A nanobody against a cyanobacterial four helix bundle protein

The starting design was a nanobody (VHH) modelled with all three CDR loops against the helices of its target, a four helix bundle protein from Cyanobacteriota. Every structure and outcome described here came from computation, not from experiment.

Starting design: EVQLVESGGGLVQPGGSLRLSCAASGRTSIIGTMAWFRQAPGQEREFVAGINFVYRKTLYADSVRGRFTNSRDNSKNTLYLQMNSLRAEDTAVYYCAASSTLLLERLGRLEAYKYWGQGTLVTVSS

Target: MDDSLQQQSFEFALSIVRLYKKLQARQELIISPQLLRSGTRIGLLIEEAFVAPVPQQSKQIDIAKQEARETYYWLRLLQASRLADVDVTPEITQVKQLLHLIAERESPRESSGKSSSKSSSKSLTTGN

This is the structural model for those sequences.
Amino acid sequence: MDDSLQQQSFEFALSIVRLYKKLQARQELIISPQLLRSGTRIGLLIEEAFVAPVPQQSKQIDIAKQEARETYYWLRLLQASRLADVDVTPEITQVKQLLHLIAERESPRESSGKSSSKSSSKSLTTGN
Amino acid sequence: EVQLVESGGGLVQPGGSLRLSCAASGRTSIIGTMAWFRQAPGQEREFVAGINFVYRKTLYADSVRGRFTNSRDNSKNTLYLQMNSLRAEDTAVYYCAASSTLLLERLGRLEAYKYWGQGTLVTVSS
């Protein structure tokens, strides 16, 4: 619970639950269940990744990224379709920030000119 | 991680003004909220003003509402506190703080802030 990604993904899940309640109150029953599922799964997968053995962490993070991209799609669809009179700009901002944080973990930088590394697309150095 | 550096403190007469700056550096992408706190001698650290970046909402302590303006320069990761109509009771060390919290209700909560500057002294006296 000392990682900002874990904290922000849980807080995003809370925001999605609150948004779901607003959508339900406005009779939006089509997109909101999909949004709830995908939006809350991001944080669940992140928490599972943090307790997983290191080789398995990247798999869980990748699945969380897929859920975040799906959530972003549902939010954009709600915004463009105007199925409910609810402003989803805050949730769009939050999920884009989560995607940015996830991208930082997938492509660790060569942090300080150390030797050994891991690479996302090329040889990595230390990224430890 | 995140480093915060305050500037702009000093000595000013009652009724005067000061502008504090807080420059954030390092992994600033994790910041969801920034705030100013202050601590007078013998007092506990208290909230002054804060900004939630997601909702773009600013909260002020009642004691400074109307006199202080909190603002942010997105391009420079800099938080500003414009302090007008300063009073003797505004004398304190002012701290910049940052949190990864996205929740608006944590904006004024001291416990939400993990990253702190060294502080800048503001003295209001004649």
């Amino acid at each position: 619970m000392d990682d900002s990604l874990q904290q922000q993904s849980f807080e995003f899940a809370l925001s999605i639950v609150r948004l779901y309640k607003k959508l339900q109150a406005r009779q939006e029953l089509i997109i909101s269940p999909q949004l709830l599922r995908s939006g809350t799964r991001i944080g669940l997968l992140i928490e599972e990744a943090f307790v997983a053995p290191v080789p398995q962490q990247s798999k869980q993070i990748d699945i969380a990224k897929q859920e975040a991209r799906e959530t972003y799609y549902w939010l954009r669809l709600l915004q463009a379709s105007r199925l409910a009179d609810v402003d989803v700009t805050p949730e769009i901002t939050q999920v884009k920030q989560l995607l940015h944080l996830i991208a930082e973990r997938e492509s660790p930088r060569e942090s300080s000119g150390k030797s050994s590394s891991k690479s996302s697309s090329k040889s990595l150095t230390t990224g430890n | 991680e995140v480093q915060l550096v305050e500037s702009g403190g000093g000595l000013v007469q009652p009724g005067g003004s000061l502008r504090l700056s807080c420059a954030a550096s390092g992994r600033t992408s994790i910041i969801g909220t920034m705030a100013w706190f202050r601590q007078a001698p013998g007092q506990e650290r208290e909230f002054v003003a804060g900004i939630n970046f997601v909702y773009r909402k600013t909260l002020y302590a009642d004691s400074v509402r109307g006199r202080f303006t909190n603002s942010r320069d997105n391009s420079k990761n800099t938080l500003y506190l414009q302090m007008n109509s300063l009073r003797a009771e505004d004398t304190a060390v002012y701290y910049c703080a940052a949190s990864s919290t996205l929740l608006l209700e944590r904006l004024g909560r001291l416990e939400a802030y993990k990253y702190w500057g060294q502080g800048t002294l503001v003295t209001v006296s004649s």

Residues are numbered sequentially along each chain, not by an antibody scheme. In CDR1, Arg27 and Ser29 engaged target Glu104, Ser29 also bonded to target Gln97, and Ile30 lay against target Ser4 and Gln8. In CDR2, Val54 and Tyr55 covered target Pro90, with Val54 extending to target Gln94. CDR3 residues Ser100 to Leu103 ran across target Gln7, Gln8 and Glu11, and binder Glu105 paired with target Arg18.

Mutant 1. T101S removed a methyl group from the CDR3 threonine that hydrogen-bonded to target Glu11. The substitution was predicted to be harmless but brought no gain, so Thr101 stayed. Serine made the same bond, suggesting that the hydroxyl mattered more than the methyl.

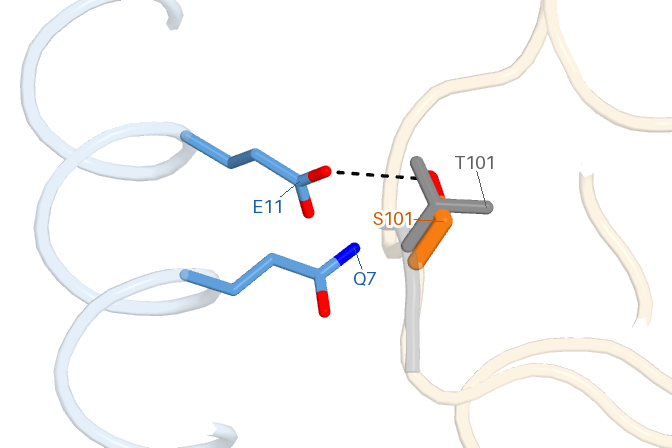
T101S beside target Gln7 and Glu11, with the old side chain in gray, the new one in orange and target residues in blue. Dashes in these pictures mark polar contacts in a single prediction; the discussion ignores those that don't recur across predictions.

Mutant 2. Y55F took the hydroxyl off the CDR2 tyrosine that rested on target Pro90. It scored far below the starting design, and no reliable binding pose emerged. The hydroxyl may have helped position the ring, although packing on a proline did not by itself explain such a loss.

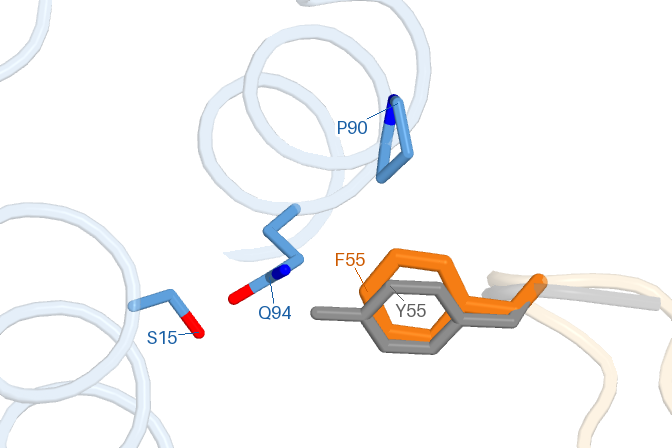
Y55F laid onto the earlier design's pose, near target Ser15, Pro90 and Gln94.

Mutant 3. G32Q added an amide side chain in CDR1, where glycine only grazed target Gln8. The mutant came out behind the starting design in the prediction and was set aside. Its placement on the target was uncertain, so no contact could account for the result.

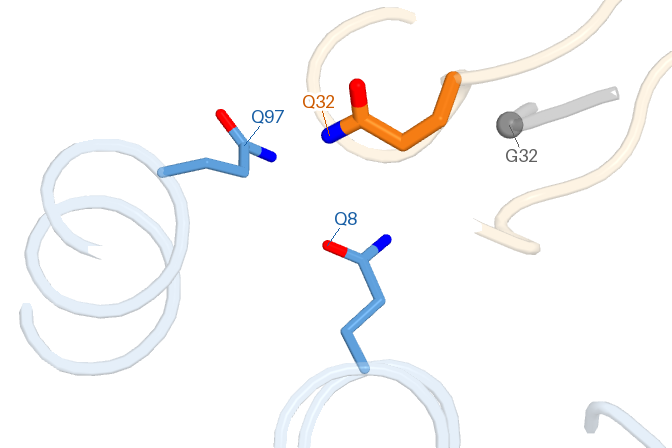
G32Q with target Gln8 and Gln97.

Mutant 4. L102M changed the CDR3 leucine that lay against target Gln8 and Gln94 and made a backbone hydrogen bond to target Glu11. The result was a large predicted gain, and this became the best design so far. Met102 kept the same partners while the pose shifted. Its longer, unbranched side chain probably settled more easily between the glutamines.

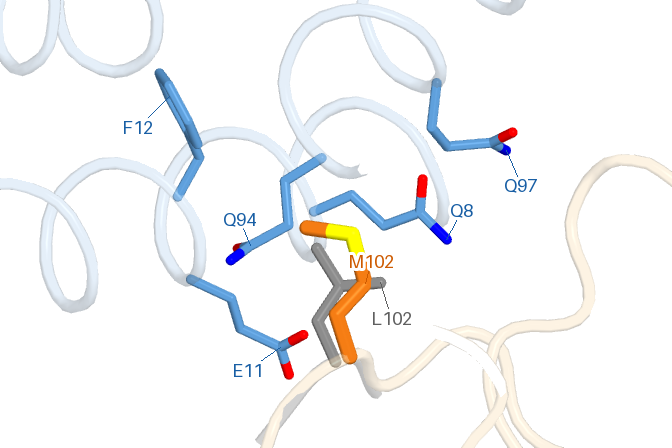
L102M among target Gln8, Glu11, Phe12, Gln94 and Gln97.

Mutant 5. On the design carrying Met102, T101L replaced the threonine bonded to target Glu11 with a larger, nonpolar residue. It scored below the best design so far. Leu101 only brushed target Gln7 and Glu11, and in the altered pose binder Leu103 gained contact with target Leu14. That packing apparently could not replace the hydrogen bond that both threonine and serine had supplied.

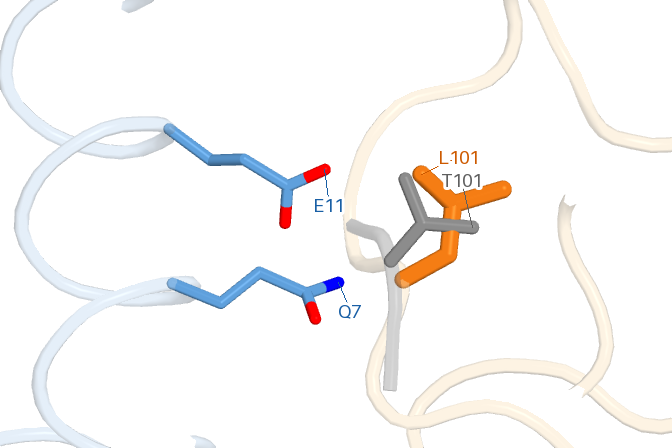
T101L next to target Gln7 and Glu11.

Mutant 6. R56E reversed the charge of a CDR2 arginine that had no lasting contact with the target. The prediction was essentially unchanged, and Arg56 was retained. Although the pose moved, glutamate found no partner either, as expected for a position outside the contact surface.

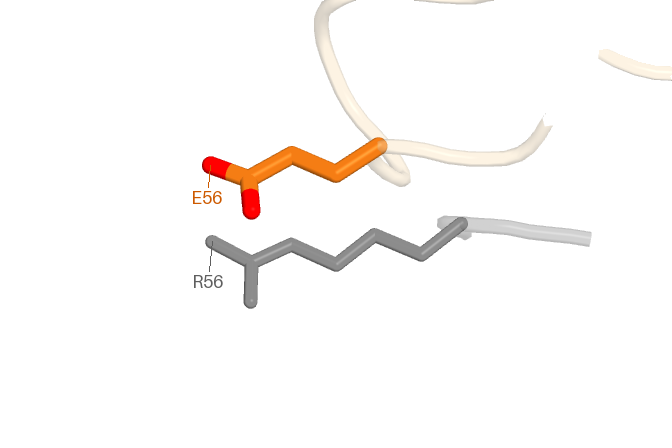
R56E, with no target residue near enough to be drawn.

Mutant 7. E105V put a small hydrophobic residue in place of the CDR3 glutamate that formed a salt bridge with target Arg18. This was predicted to be harmful. The nanobody shifted, and Val105 made no persistent contact with the target. Losing the charge pair was the likely cost, since valine has nothing to attract an arginine's positive tip.

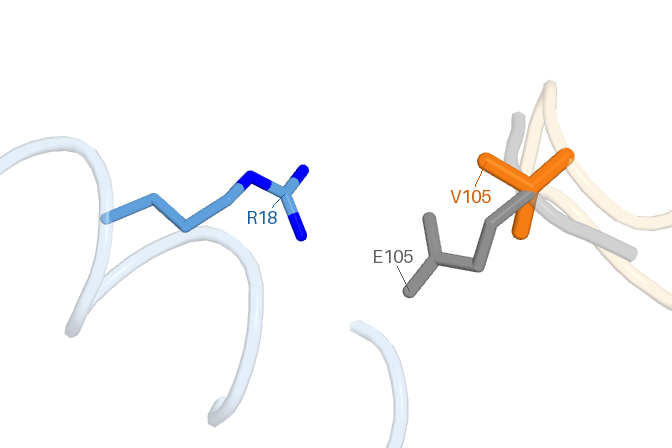
E105V and target Arg18.

Mutant 8. E105D kept the negative charge facing target Arg18 but shortened the side chain by one methylene. It came out far behind the best design so far in the prediction, and could not be placed on the target with confidence. Together with the valine result, this suggested that the position needed glutamate's reach as well as its charge. Why aspartate fared worse than valine remained unclear.

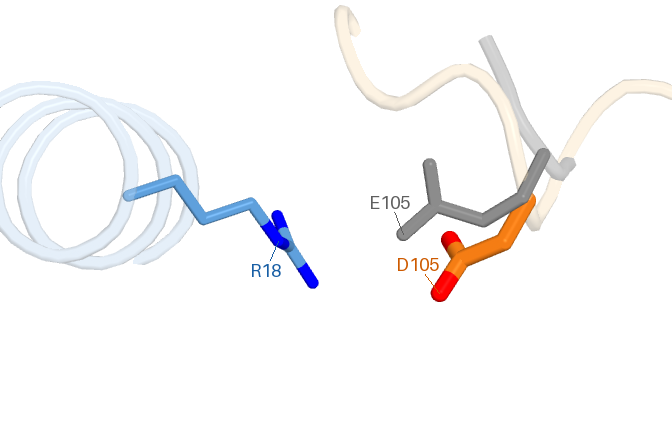
E105D and target Arg18.

Mutant 9. R27N introduced a short, neutral amide in CDR1, where Arg27 formed salt bridges with both target Asp2 and Glu104 in the best design so far. A large predicted loss followed. The pose changed, and Asn27 hardly reached either acid, probably because it lacked both the length and the positive charge needed to bridge them.

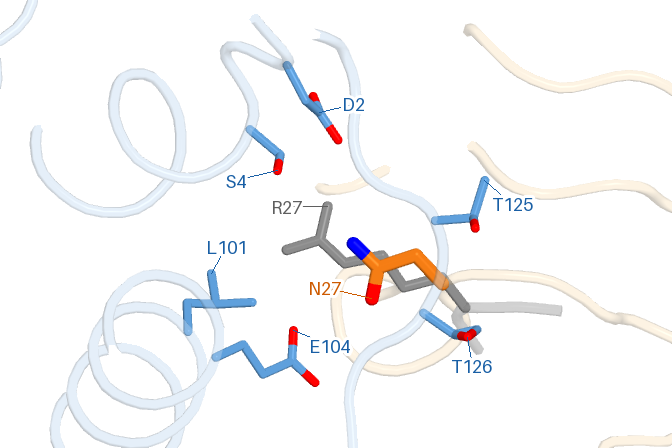
R27N with target residues including Asp2, Ser4, Leu101 and Glu104.

Mutant 10. K114F placed an aromatic ring at the CDR3 lysine that, in the best design so far, paired with target Asp3. The mutant scored far below that design. Phe114 made only glancing contact with target Gln7 in a shifted pose. The missing salt bridge may have contributed, but the bulky ring could also have disturbed the loop, and this mutant did not separate the two effects.

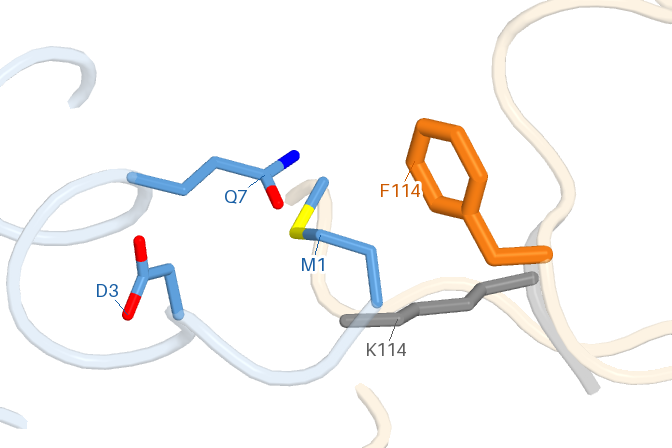
K114F near target Met1, Asp3 and Gln7.

Mutant 11. R27K exchanged the arginine bridging target Asp2 and Glu104 for another positively charged residue. The outcome was a predicted loss, though a smaller one than with asparagine. The pose moved and Lys27 held neither acid steadily. Charge alone therefore seemed insufficient: arginine's broad guanidinium group reaches farther and offers more hydrogen bonds than lysine's amine.

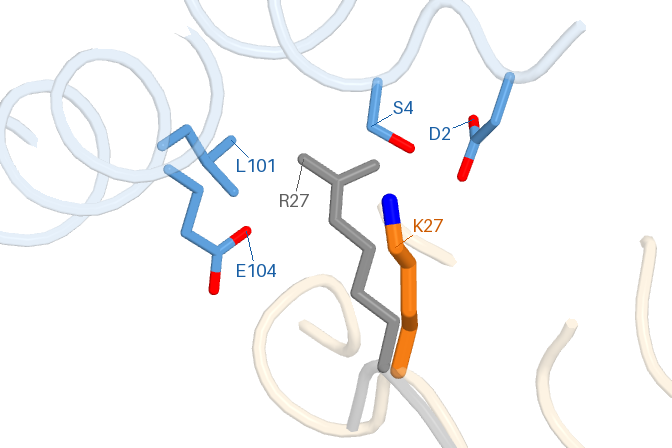
R27K with target Asp2, Ser4, Leu101 and Glu104.

Mutant 12. M102I brought a beta-branched side chain to the position where methionine lay against target Gln8 and Gln94. It came out behind in the prediction, so Met102 remained. In a shifted pose, Ile102 kept those contacts and the backbone bond to target Glu11, and also pressed against target Glu11 and Phe12. Touching more residues did not mean a better fit. As with leucine, a shorter, branched aliphatic shape may have suited this spot less well.

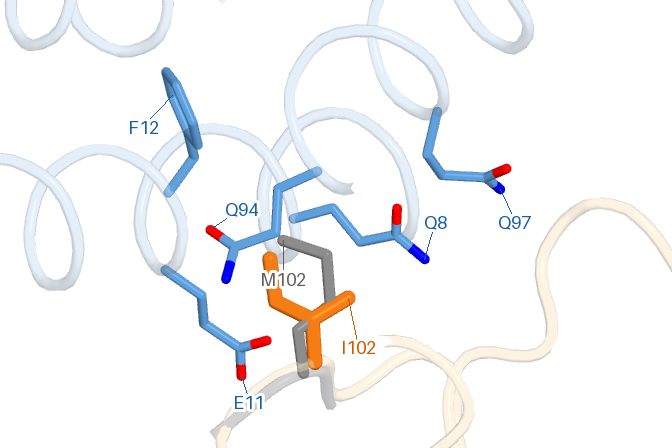
M102I among target Gln8, Glu11, Phe12, Gln94 and Gln97.

Mutant 13. G32Q was made on the Met102 design, in which Gly32 had no consistent contact with the target. It was predicted to be helpful and was carried forward with Met102 as the best design so far. Gln32 lay against target Gln97 and hydrogen-bonded to it, a natural pairing for two amides. As the pose adjusted, binder Met102 reached target Phe12, while binder Lys114 lost its salt bridge to target Asp3, which was thus apparently dispensable here. The same substitution had been a predicted loss alongside Leu102, so the seating produced by Met102 probably allowed the glutamine to find its partner.

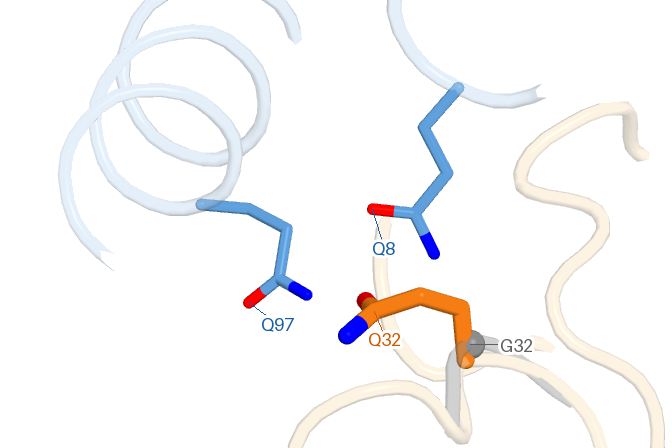
G32Q with target Gln8 and Gln97.

Mutant 14. R106M removed the charge from a CDR3 arginine that formed a salt bridge with target Glu11 in the best design so far. The two designs scored about level, and Arg106 was kept. Met106 had no stable target contact, so the bridge appeared to add little, perhaps because binder Thr101 and the Met102 backbone already supplied hydrogen bonds to that acid.

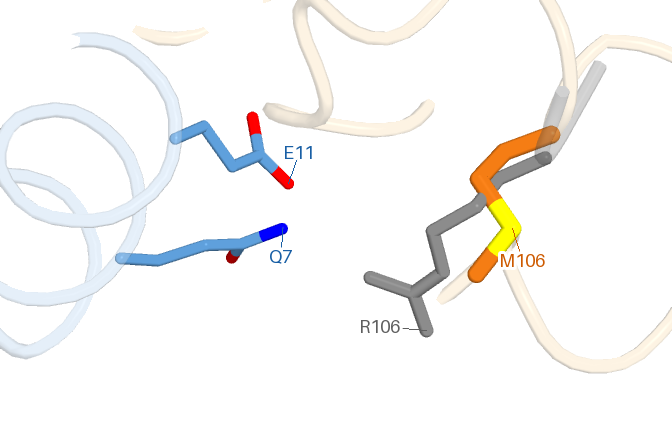
R106M beside target Gln7 and Glu11.

Mutant 15. R56E was tried on the design carrying Gln32 and Met102, where Arg56 still lacked a regular target partner. It made no appreciable difference to the prediction and was not adopted. Glu56 also stayed out of contact, which probably explained why either charge was tolerated in both backgrounds.

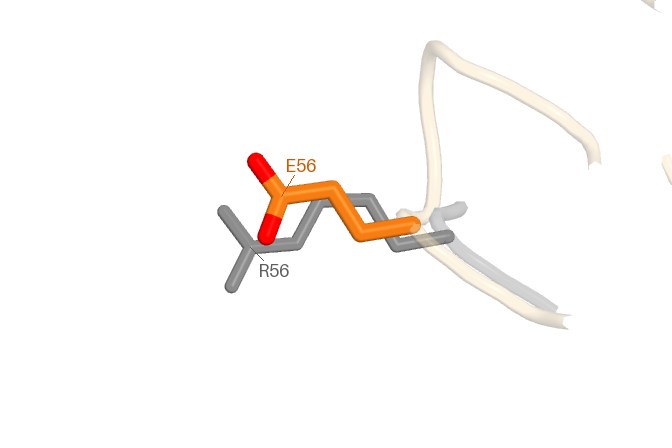
R56E, with no target residue within drawing distance.

Mutant 16. M102F set an aromatic ring where methionine contacted target Gln8, Phe12 and Gln94. The substitution was predicted to be neutral, leaving Met102 in place. Phe102 preserved the backbone bond to target Glu11 and packed against target Gln8, Glu11, Gln94 and Gln97, but no longer against Phe12. The ring seemed to trade one set of contacts for a comparable one, perhaps because, like methionine, it extends farther than leucine or isoleucine.

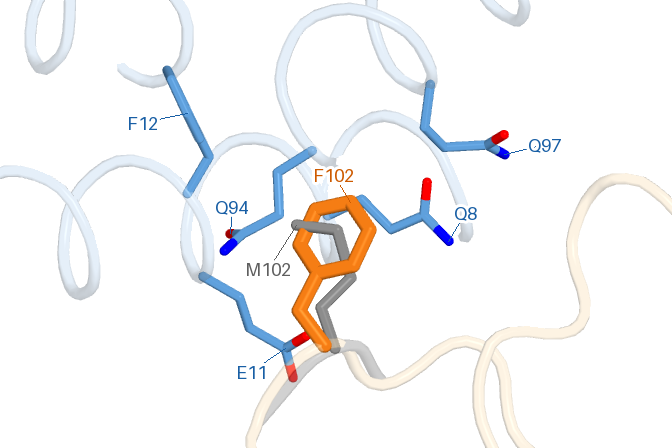
M102F among target Gln8, Glu11, Phe12, Gln94 and Gln97.

The best design overall was mutant 13, carrying G32Q and L102M. It scored far above the starting design, and its interface was predicted with confidence.

Final design: EVQLVESGGGLVQPGGSLRLSCAASGRTSIIQTMAWFRQAPGQEREFVAGINFVYRKTLYADSVRGRFTNSRDNSKNTLYLQMNSLRAEDTAVYYCAASSTMLLERLGRLEAYKYWGQGTLVTVSS

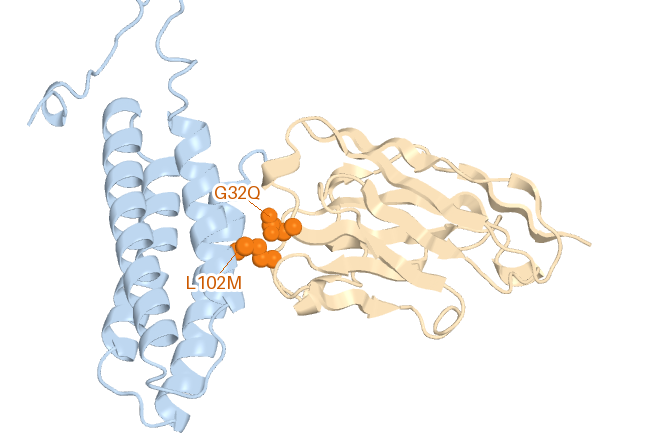
The final complex, with the target in pale blue, the binder in pale orange and the side chains changed by G32Q and L102M as orange spheres.

Against this target, the predictions favored a binder that combined well-fitted packing with polar side chains of the right length. Binder position 102 did best with a far-reaching nonpolar residue, methionine or phenylalanine, lying against target Gln8 and Gln94 while its backbone bonded to target Glu11. With Met102 present, glutamine at binder position 32 added a favorable pairing with target Gln97. Around these, the predictions favored arginine at 27 facing target Glu104, glutamate at 105 facing target Arg18, a small hydroxyl residue at 101 for target Glu11, and tyrosine at 55 over target Pro90. Binder positions 56 and 106 tolerated the changes tried.

The changes to avoid in the binder, by these predictions, were leucine or isoleucine at 102, loss of the hydroxyl at 55 or 101, phenylalanine in place of Lys114, and glutamine at 32 alongside Leu102. Neutral replacements for Arg27 and Glu105 were disfavored, and so were lysine and aspartate, respectively, even though they preserved the charge.